Scientist: The target is the transcriptional activator RfaH, with this sequence: MKHWYVVHTHANRELRASNNLLRQGFNVWLPQYRKKRRHAGRQEIVLRPLFPRYLFVRVNILEERWRTILSTLGVSNLIGNTDGPFLIEDDVIDAIQKRAGDDGIFELMPRKFVAGDKIKITSGPFAELEAIFHTESDTDRALVLLNLMGRDVRTSVSRQDIEEI

The starting minibinder is: MENEELKKILDKIFDKLLDKLLNAKDEKEFEKFQKLMLIFLEIDAKFKSNGSLSDKDKEVIKEMKDI

Here is the predicted structure of the unmutated complex.
């Protein structure tokens, strides 16, 4: 029966290891996310490993030549002990994969608050006060409602300066 | 601790860690939850392979419950 196992790669060799394992015919999954970067005055999207130095391989360790994984360029080892590699349940892999976008690539989404959420302000003159999230005013700013002396006051704060209660 | 109860605890921690990782507010928080998820996945794999956890691993899981 085939199971998922964890391949530990050399630093910055996750894609190389994945490609080399795929060429050998292994069923391999390297989780990746999109990261925006600025290059030569342009914004571009690059792919990064979701878990640095880690990827997953699905094999039947009783029937396949799985030890060739250990000699694959870019691979450091299989996570396990002297009795063999540790399996990862299908349900765990499936749960992570379900969070990926339609193309199988992860989109990192800063936690989104919705109007009415109770939040705490973490810095500035209103630090430690509770407020109600109202809306995002732009990429890095939020409007929140503070109750000051019985009145709701709209205040603009940095997105970084609010947290969930 | 019963193995079935431990499995439920592990499932809850997994869901929470995955959500925090993908919704991290900045790079520092993202890297924090990357590391915690990798530690968790190794412990979860150990539990699934061995049927039990060491006392050290149980202490780590206890601390992760409070994330």
């Amino acid at each position: 029966m085939k199971h998922w196992y964890v391949v530990h790669t050399h630093a910055n060799r996750e894609l190389r290891a994945s490609n080399n394992l795929l060429r050998q015919g292994f069923n391999v999954w390297l989780p990746q996310y999109r990261k925006k970067r600025r290059h030569a005055g342009r914004q571009e999207i690059v792919l990064r490993p979701l878990f640095p130095r880690y990827l997953f391989v699905r094999v039947n360790i009783l029937e396949e030549r799985w030890r060739t994984i250990l000699s694959t360029l870019g691979v450091s080892n299989l996570i396990g002990n002297t009795d063999g590699p540790f399996l990862i349940e299908d349900d765990v892999i499936d749960a992570i994969q379900k969070r990926a976008g339609d193309d199988g690539i992860f989109e990192l989404m800063p936690r989104k608050f919705v109007a009415g959420d109770k939040i705490k302000i973490t810095s500035g003159p209103f630090a430690e006060l509770e407020a109600i999230f109202h809306t995002e005013s732009d990429t890095d700013r939020a409007l929140v409602l503070l109750n000051l002396m019985g009145r709701d006051v709209r205040t603009s704060v940095s997105r970084q300066d609010i947290e969930e209660i | 601790m019963e193995n079935e109860e431990l499995k439920k605890i592990l499932d809850k921690i997994f869901d929470k860690l995955l959500d925090k990782l993908l919704n991290a507010k900045d790079e520092k928080e993202f890297e924090k939850f990357q590391k915690l998820m990798l530690i968790f996945l190794e412990i979860d794999a150990k539990f699934k392979s061995n049927g039990s956890l060491s006392d050290k691993d149980k202490e780590v899981i206890k601390e992760m419950k409070d994330i």

All structures and outcomes here are computed predictions, untested by experiment.

The first trial changes the binder's L to Y at position 22, N to Y at 23 and E to N at 27. What happens?

Colleague: L22 rests against target R99 and F106 and shares a backbone hydrogen bond with M109. Binder N23 only grazes the target, while E27 forms a salt bridge with target K35. The substitutions are predicted to impair binding severely. Both tyrosines contact target M109, but the salt bridge disappears and binder L21 leaves target L50. The bulky rings may disturb nearby packing, though no substitution is isolated.

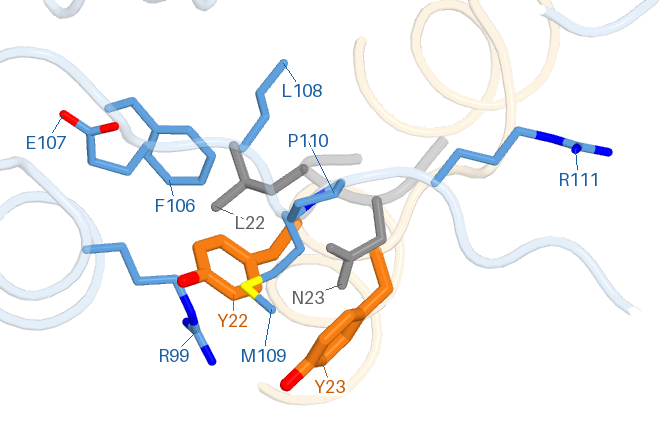
L to Y at position 22 and N to Y at 23 near target R99, F106 and M109, with old side chains gray, new ones orange and target residues blue. Only one of the repeated predictions is pictured each time, with dashes for its possible hydrogen bonds; some don't hold up in repeat predictions, and the text doesn't count them.

Scientist: What about F to M at position 30?

Colleague: F30, in the binder's second helix, lies against target Y33, L50 and L108. Predicted affinity is about the same, and the parent sequence stays. Methionine retains Y33 and L108, so a flexible hydrophobic chain seems an adequate replacement for the ring.

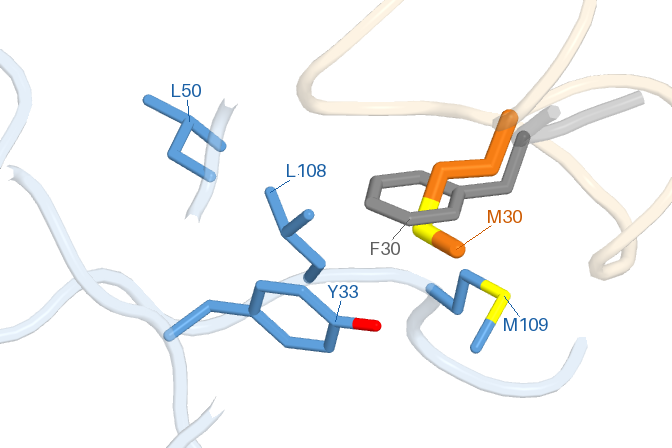
F to M at position 30, beside target Y33, L50 and L108.

Scientist: Next come Q to H at position 34, M to V at 37 and E to R at 42.

Colleague: Along that helix, Q34 hydrogen-bonds to the backbone of target L50, M37 touches target F51, and E42 hydrogen-bonds to target Y54. The calculation strongly disfavors this set. Histidine bonds to the target's P52 backbone instead, valine still meets F51, and arginine touches I79 without bonding to Y54. Binder S49 also loses target F86 and L87, suggesting the helix sits less well.

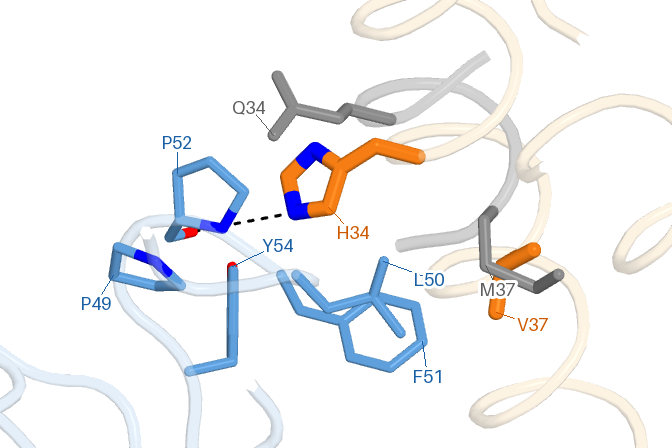
Q to H at position 34 and M to V at 37, with target L50, F51, P52 and Y54.

Scientist: And L to N at position 41, alone?

Colleague: L41, also in the second helix, only brushes target F56, I88 and V92. The substitution is predicted to destabilize the complex greatly. The binder shifts, asparagine meets target Y54, and binder F14 loses target V92 and A95. A polar amide probably suits this greasy patch poorly, since burying it costs hydrogen bonds to water.

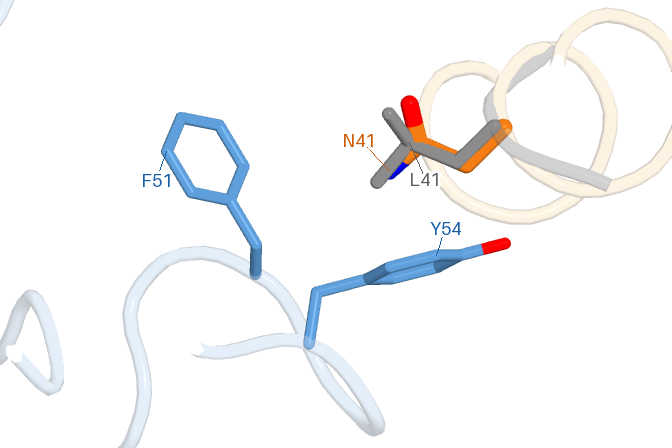
L to N at position 41 near target F51 and Y54, with the old binder overlaid on the new pose.

Scientist: How does E to D at position 27 fare?

Colleague: Binder E27 pairs with target K35. The calculation finds little difference, so the parent sequence stands. The shorter aspartate hardly reaches K35, which suggests this salt bridge contributes little.

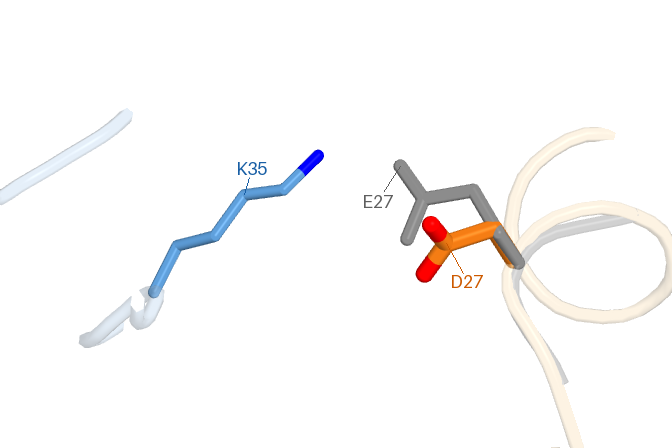
E to D at position 27 near target K35, with the old binder overlaid on the new pose.

Scientist: What about L to T at position 41?

Colleague: The leucine again starts in light contact with target F56, I88 and V92. Predicted affinity is much lower. Threonine grazes only I88, and binder K48 loses its salt bridge to target E89. Both polar replacements suggest that hydrophobic bulk matters here, even where contact looks slight.

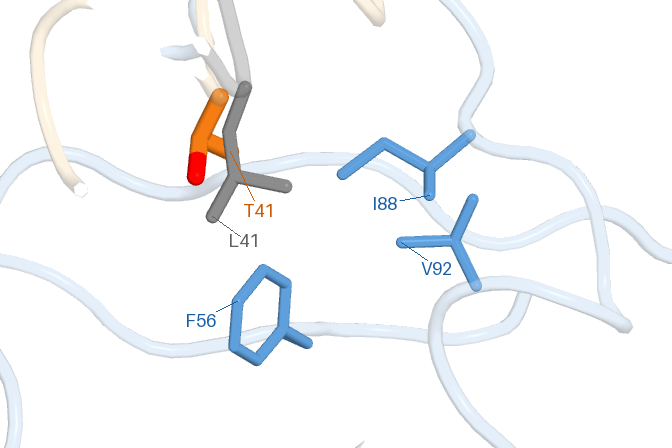
L to T at position 41, with target F56, I88 and V92.

Scientist: Suppose we combine F to L at position 30, L to F at 41 and K to W at 48.

Colleague: F30 touches target Y33, L50 and L108, L41 borders that hydrophobic patch, and K48 pairs with target E89. The combination is expected to neither help nor hurt, and is not kept. Phenylalanine nestles among target F51, F56, I88, V92 and I96, leucine retains Y33 and L108, and tryptophan hydrogen-bonds to E89. Fuller packing may be offset by losing the salt bridge and binder L22's backbone bond to target M109.

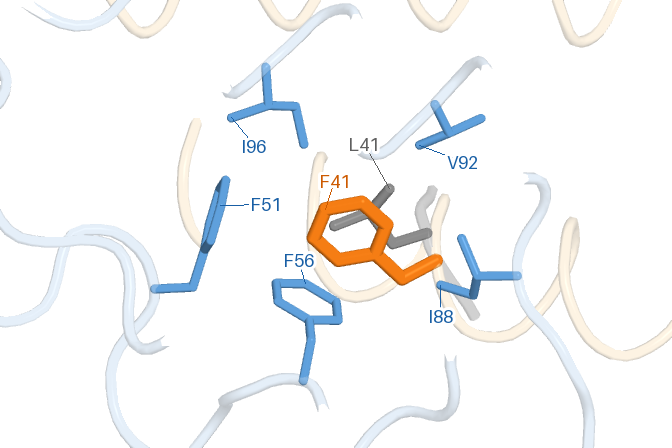
L to F at position 41, among target F51, F56, I88, V92 and I96.

Scientist: What does E to K at position 42 do?

Colleague: Binder E42 hydrogen-bonds to target Y54 and touches I79. Predicted affinity is essentially unchanged, so glutamate stays. Lysine keeps both partners, suggesting that reach and hydrogen bonding matter more here than the sign of the charge.

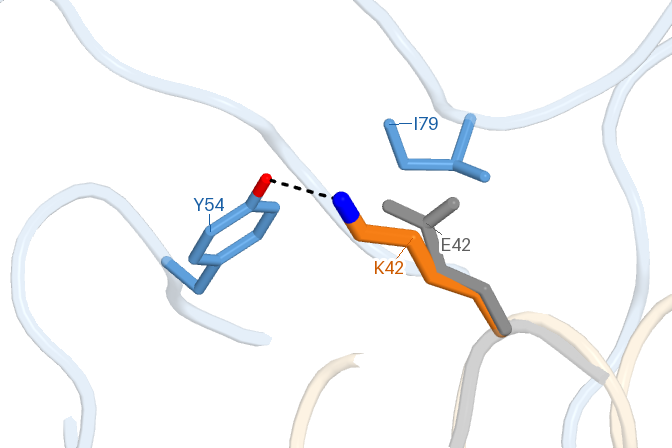
E to K at position 42, beside target Y54 and I79.

Scientist: And I to V at position 67?

Colleague: This terminal binder residue has no lasting target contact. The calculation is indifferent, and the parent sequence stays. Valine makes no steady contact either, which probably explains the result.

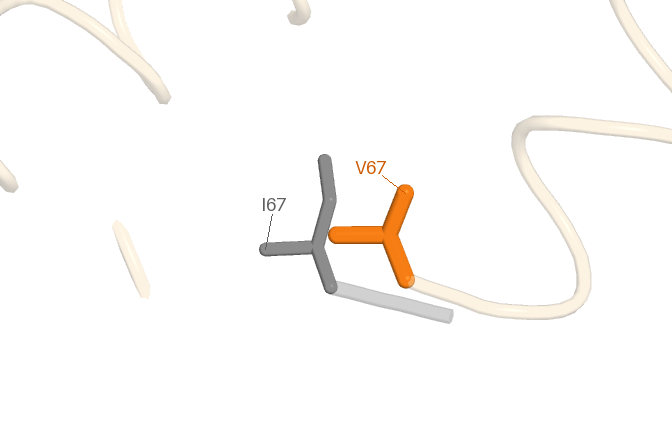
I to V at position 67, with no target residue near enough to draw.

Scientist: The next trial has D to H at position 19, L to I at 22 and F to R at 30.

Colleague: In the first helix, D19 forms a salt bridge with target R99, and L22 meets target R99, F106 and M109. Binder F30 covers target Y33, L50 and L108. These substitutions are expected to hurt badly. No reliable placement of the binder emerges, so new contacts cannot be read. Putting charged arginine against a hydrophobic patch is one plausible cause.

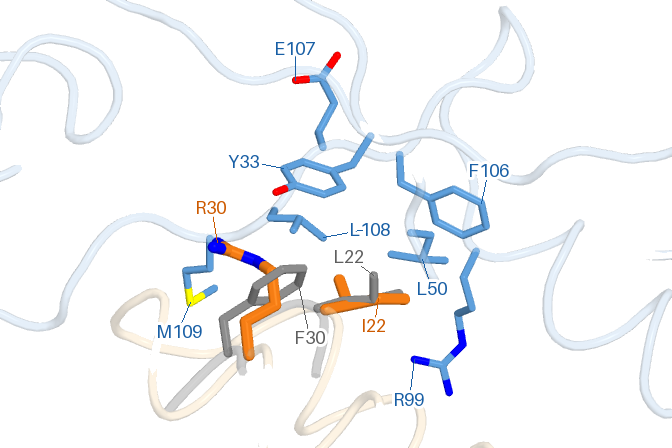
L to I at position 22 and F to R at 30, with target Y33, L50, R99, F106 and L108.

Scientist: What about K to R at position 25?

Colleague: K25 sits in the loop between the binder's helices, without a steady target partner. Arginine is predicted to improve binding and enters the parent sequence. It forms a salt bridge with target E164, hydrogen-bonds to the backbones of R111 and K112, and lies against R111 and F113. Binder K20 also pairs with target E164, and binder N23 bonds to target M109. Arginine's flat guanidinium group offers more hydrogen-bonding directions than lysine's amine, which probably outweighs the nearby positive charge of R111.

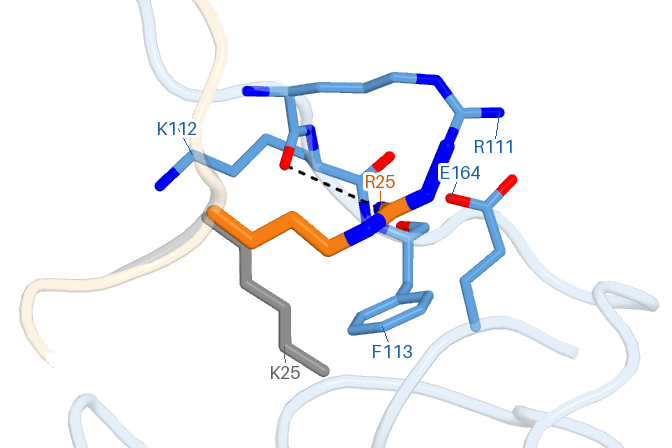
K to R at position 25 near target R111, K112, F113 and E164, with the old binder overlaid on the new pose.

Scientist: Now take F to Y at position 14, L to W at 38 and E to Q at 42.

Colleague: F14, in the first helix, sits against the target helix at V92, A95 and I96. Binder L38 touches target F51 and Y54, and binder E42 meets target Y54 and I79. Predicted affinity is far lower. Tyrosine retains only V92, tryptophan only Y54, and glutamine scarcely reaches I79. Both rings gain hydrogen bonds, but these apparently cannot replace the lost hydrophobic packing.

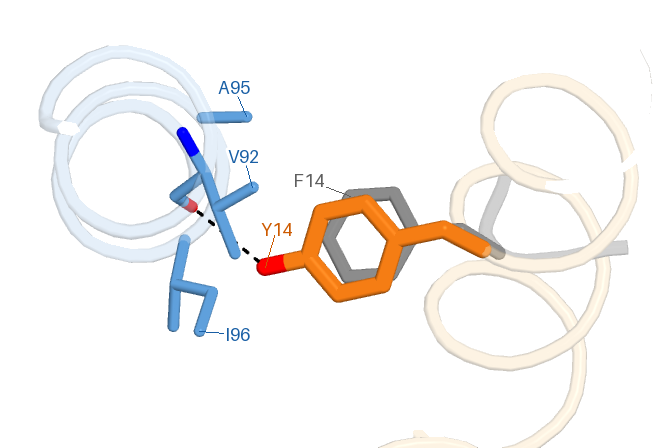
F to Y at position 14, beside target V92, A95 and I96.

Scientist: How about K to L at position 7, L to I at 22 and E to N at 42?

Colleague: K7, in the first helix, just skims target E89. L22 meets target R99, F106 and M109, and E42 bonds to target Y54. Predicted binding hardly changes, and the set is not kept. Leucine finds no steady partner, asparagine loses the Y54 bond, and isoleucine loses M109 but contacts target R99, F106 and L108. Those hydrogen bonds seem dispensable while hydrophobic contact persists.

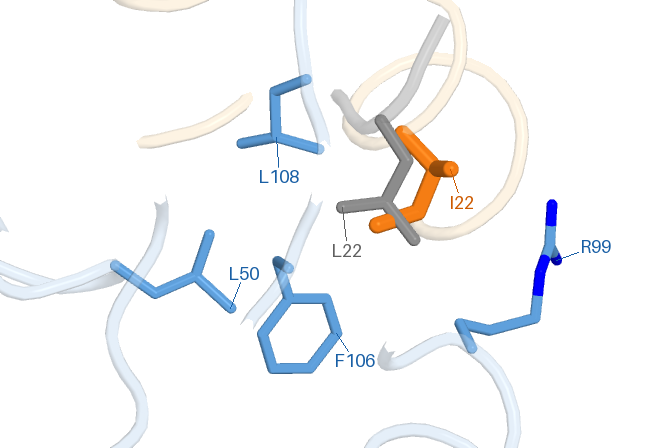
L to I at position 22, with target R99, F106 and L108.

Scientist: Next are L to V at position 21, A to G at 24 and R to K at 25.

Colleague: L21, in the first helix, contacts target L50 and F51. In the loop, A24 grazes target P110 and R111, while R25 engages target R111 through F113 and E164. This trial is predicted to destabilize the complex. All three replacements make only glancing contact. Undoing the arginine probably contributes, though shorter valine and flexible glycine may too.

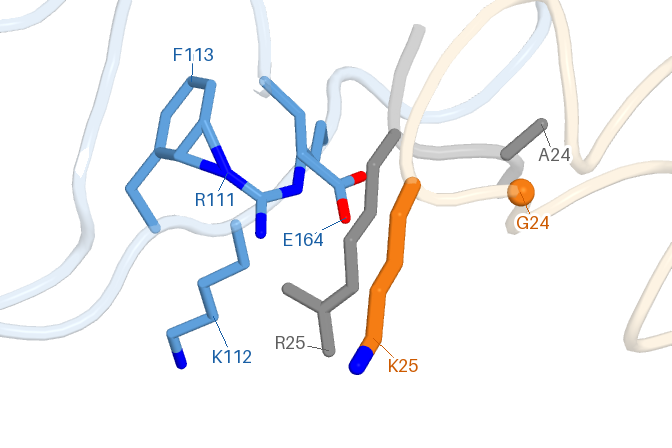
R to K at position 25 and A to G at 24, near target R111, K112, F113 and E164.

Scientist: And A to P at position 24, L to V at 38 and E to K at 42?

Colleague: A24 lightly meets target P110 and R111, L38 lies against target F51 and Y54, and E42 contacts target Y54 and I79. The calculation favors this set, and all three join the parent sequence. Proline's backbone hydrogen-bonds to that of R111, replacing a bond from binder N23. Valine and lysine keep the old partners, and binder L41 settles against target F56. Proline may stiffen the loop in a useful shape, but the credit cannot be assigned to it alone.

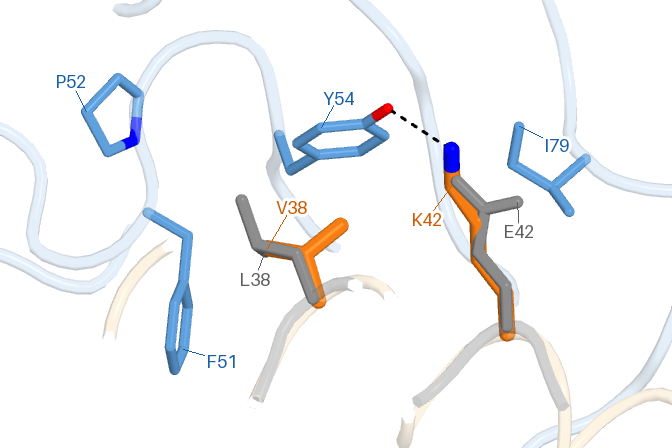
E to K at position 42 and L to V at 38, with target F51, Y54 and I79.

Scientist: What follows from L to A at position 22, Q to F at 34 and K to L at 46?

Colleague: L22 contacts target R99, F106 and M109, Q34 bonds to target L50's backbone, and K46, in the second helix, touches target F86. Together they are predicted to impair binding greatly. The binder adopts a different pose, with alanine at target L50, phenylalanine among F56, F86, I88 and I96, and leucine without a steady partner. Removing an anchor while adding a large ring may encourage this poorer arrangement.

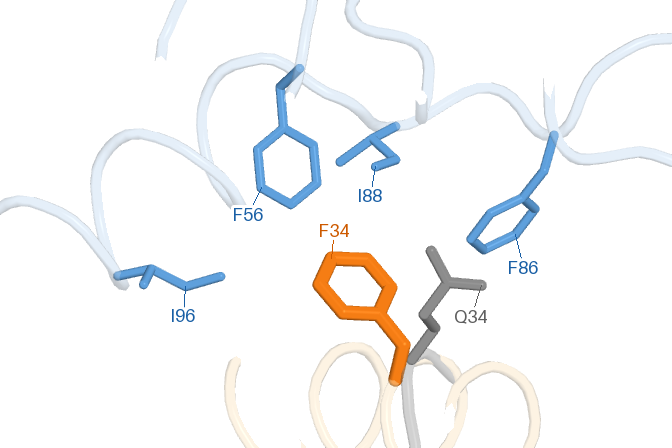
Q to F at position 34 near target F56, F86, I88 and I96, with the old binder overlaid on the new pose.

Scientist: What about L to I at position 6?

Colleague: L6, in the first helix, makes no persistent target contact. Predicted affinity stays level, so leucine remains. Isoleucine also lacks a target partner, and presumably preserves the helix.

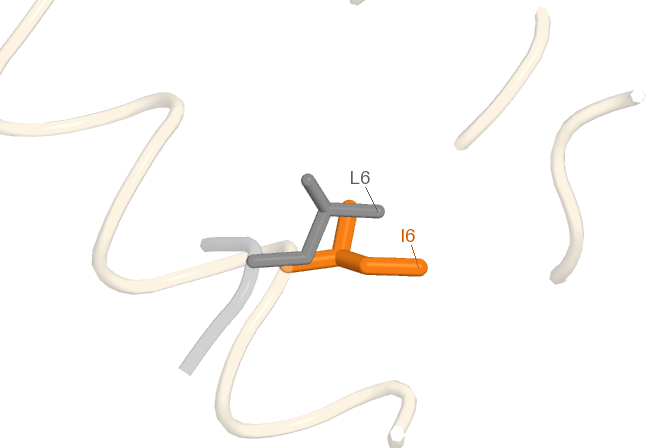
L to I at position 6, with no target residue near enough to draw.

Scientist: And F to W at position 14, L to E at 18 and E to Q at 29?

Colleague: F14 touches target V92, A95 and I96, and L18, a helical turn away, meets target I96 and R99. E29, in the second helix, pairs with target R111. The set is strongly disfavored by the calculation. Tryptophan keeps its partners, glutamate gains a salt bridge to R99 but loses I96, and glutamine loses R111. Binder D19 switches from target R99 to R111. Trading hydrophobic contact for charge at position 18 may be costly, though it is not isolated.

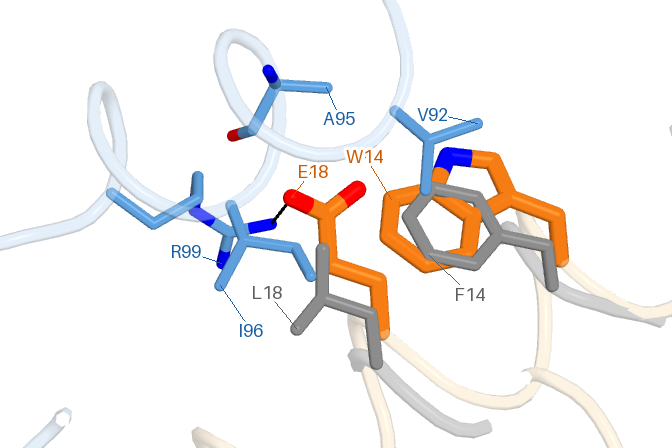
F to W at position 14 and L to E at 18, beside target V92, A95, I96 and R99.

Scientist: Which design comes out best overall?

Colleague: The one carrying A to P at position 24, K to R at 25, L to V at 38 and E to K at 42. Its predicted affinity is far higher than the starting design's, and its interface is confidently modelled. Its sequence is: MENEELKKILDKIFDKLLDKLLNPRDEKEFEKFQKLMVIFLKIDAKFKSNGSLSDKDKEVIKEMKDI

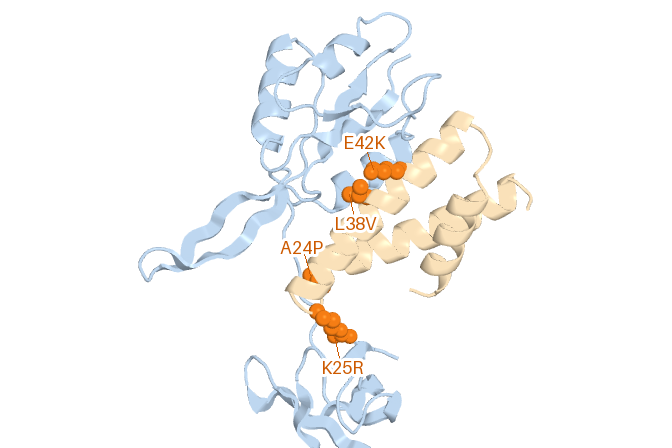
The whole final complex, with the target pale blue, the binder pale orange and side chains differing from the start as orange spheres.

Scientist: What does this target want from a binder?

Colleague: The predictions favor a broad hydrophobic face. Binder F14 and L18 cover the target helix around I96, while binder L21, M37 and V38 gather around target F51. Position 41 appears to need a sizeable nonpolar side chain near target F56. Position 30 accepts phenylalanine, methionine or leucine against target Y33 and L108, and position 22 accepts leucine or isoleucine against target F106.

Among polar contacts, the clearest predicted gain is arginine at 25, reaching target R111 through F113 and E164. Proline at 24, valine at 38 and lysine at 42 are favored as a group, with glutamine at 34 retaining its bond to the target backbone. The predictions argue against small polar residues at 41 and, less certainly because substitutions came together, against charge at 18 or 30, alanine or tyrosine at 22, and rings at 34 or 38.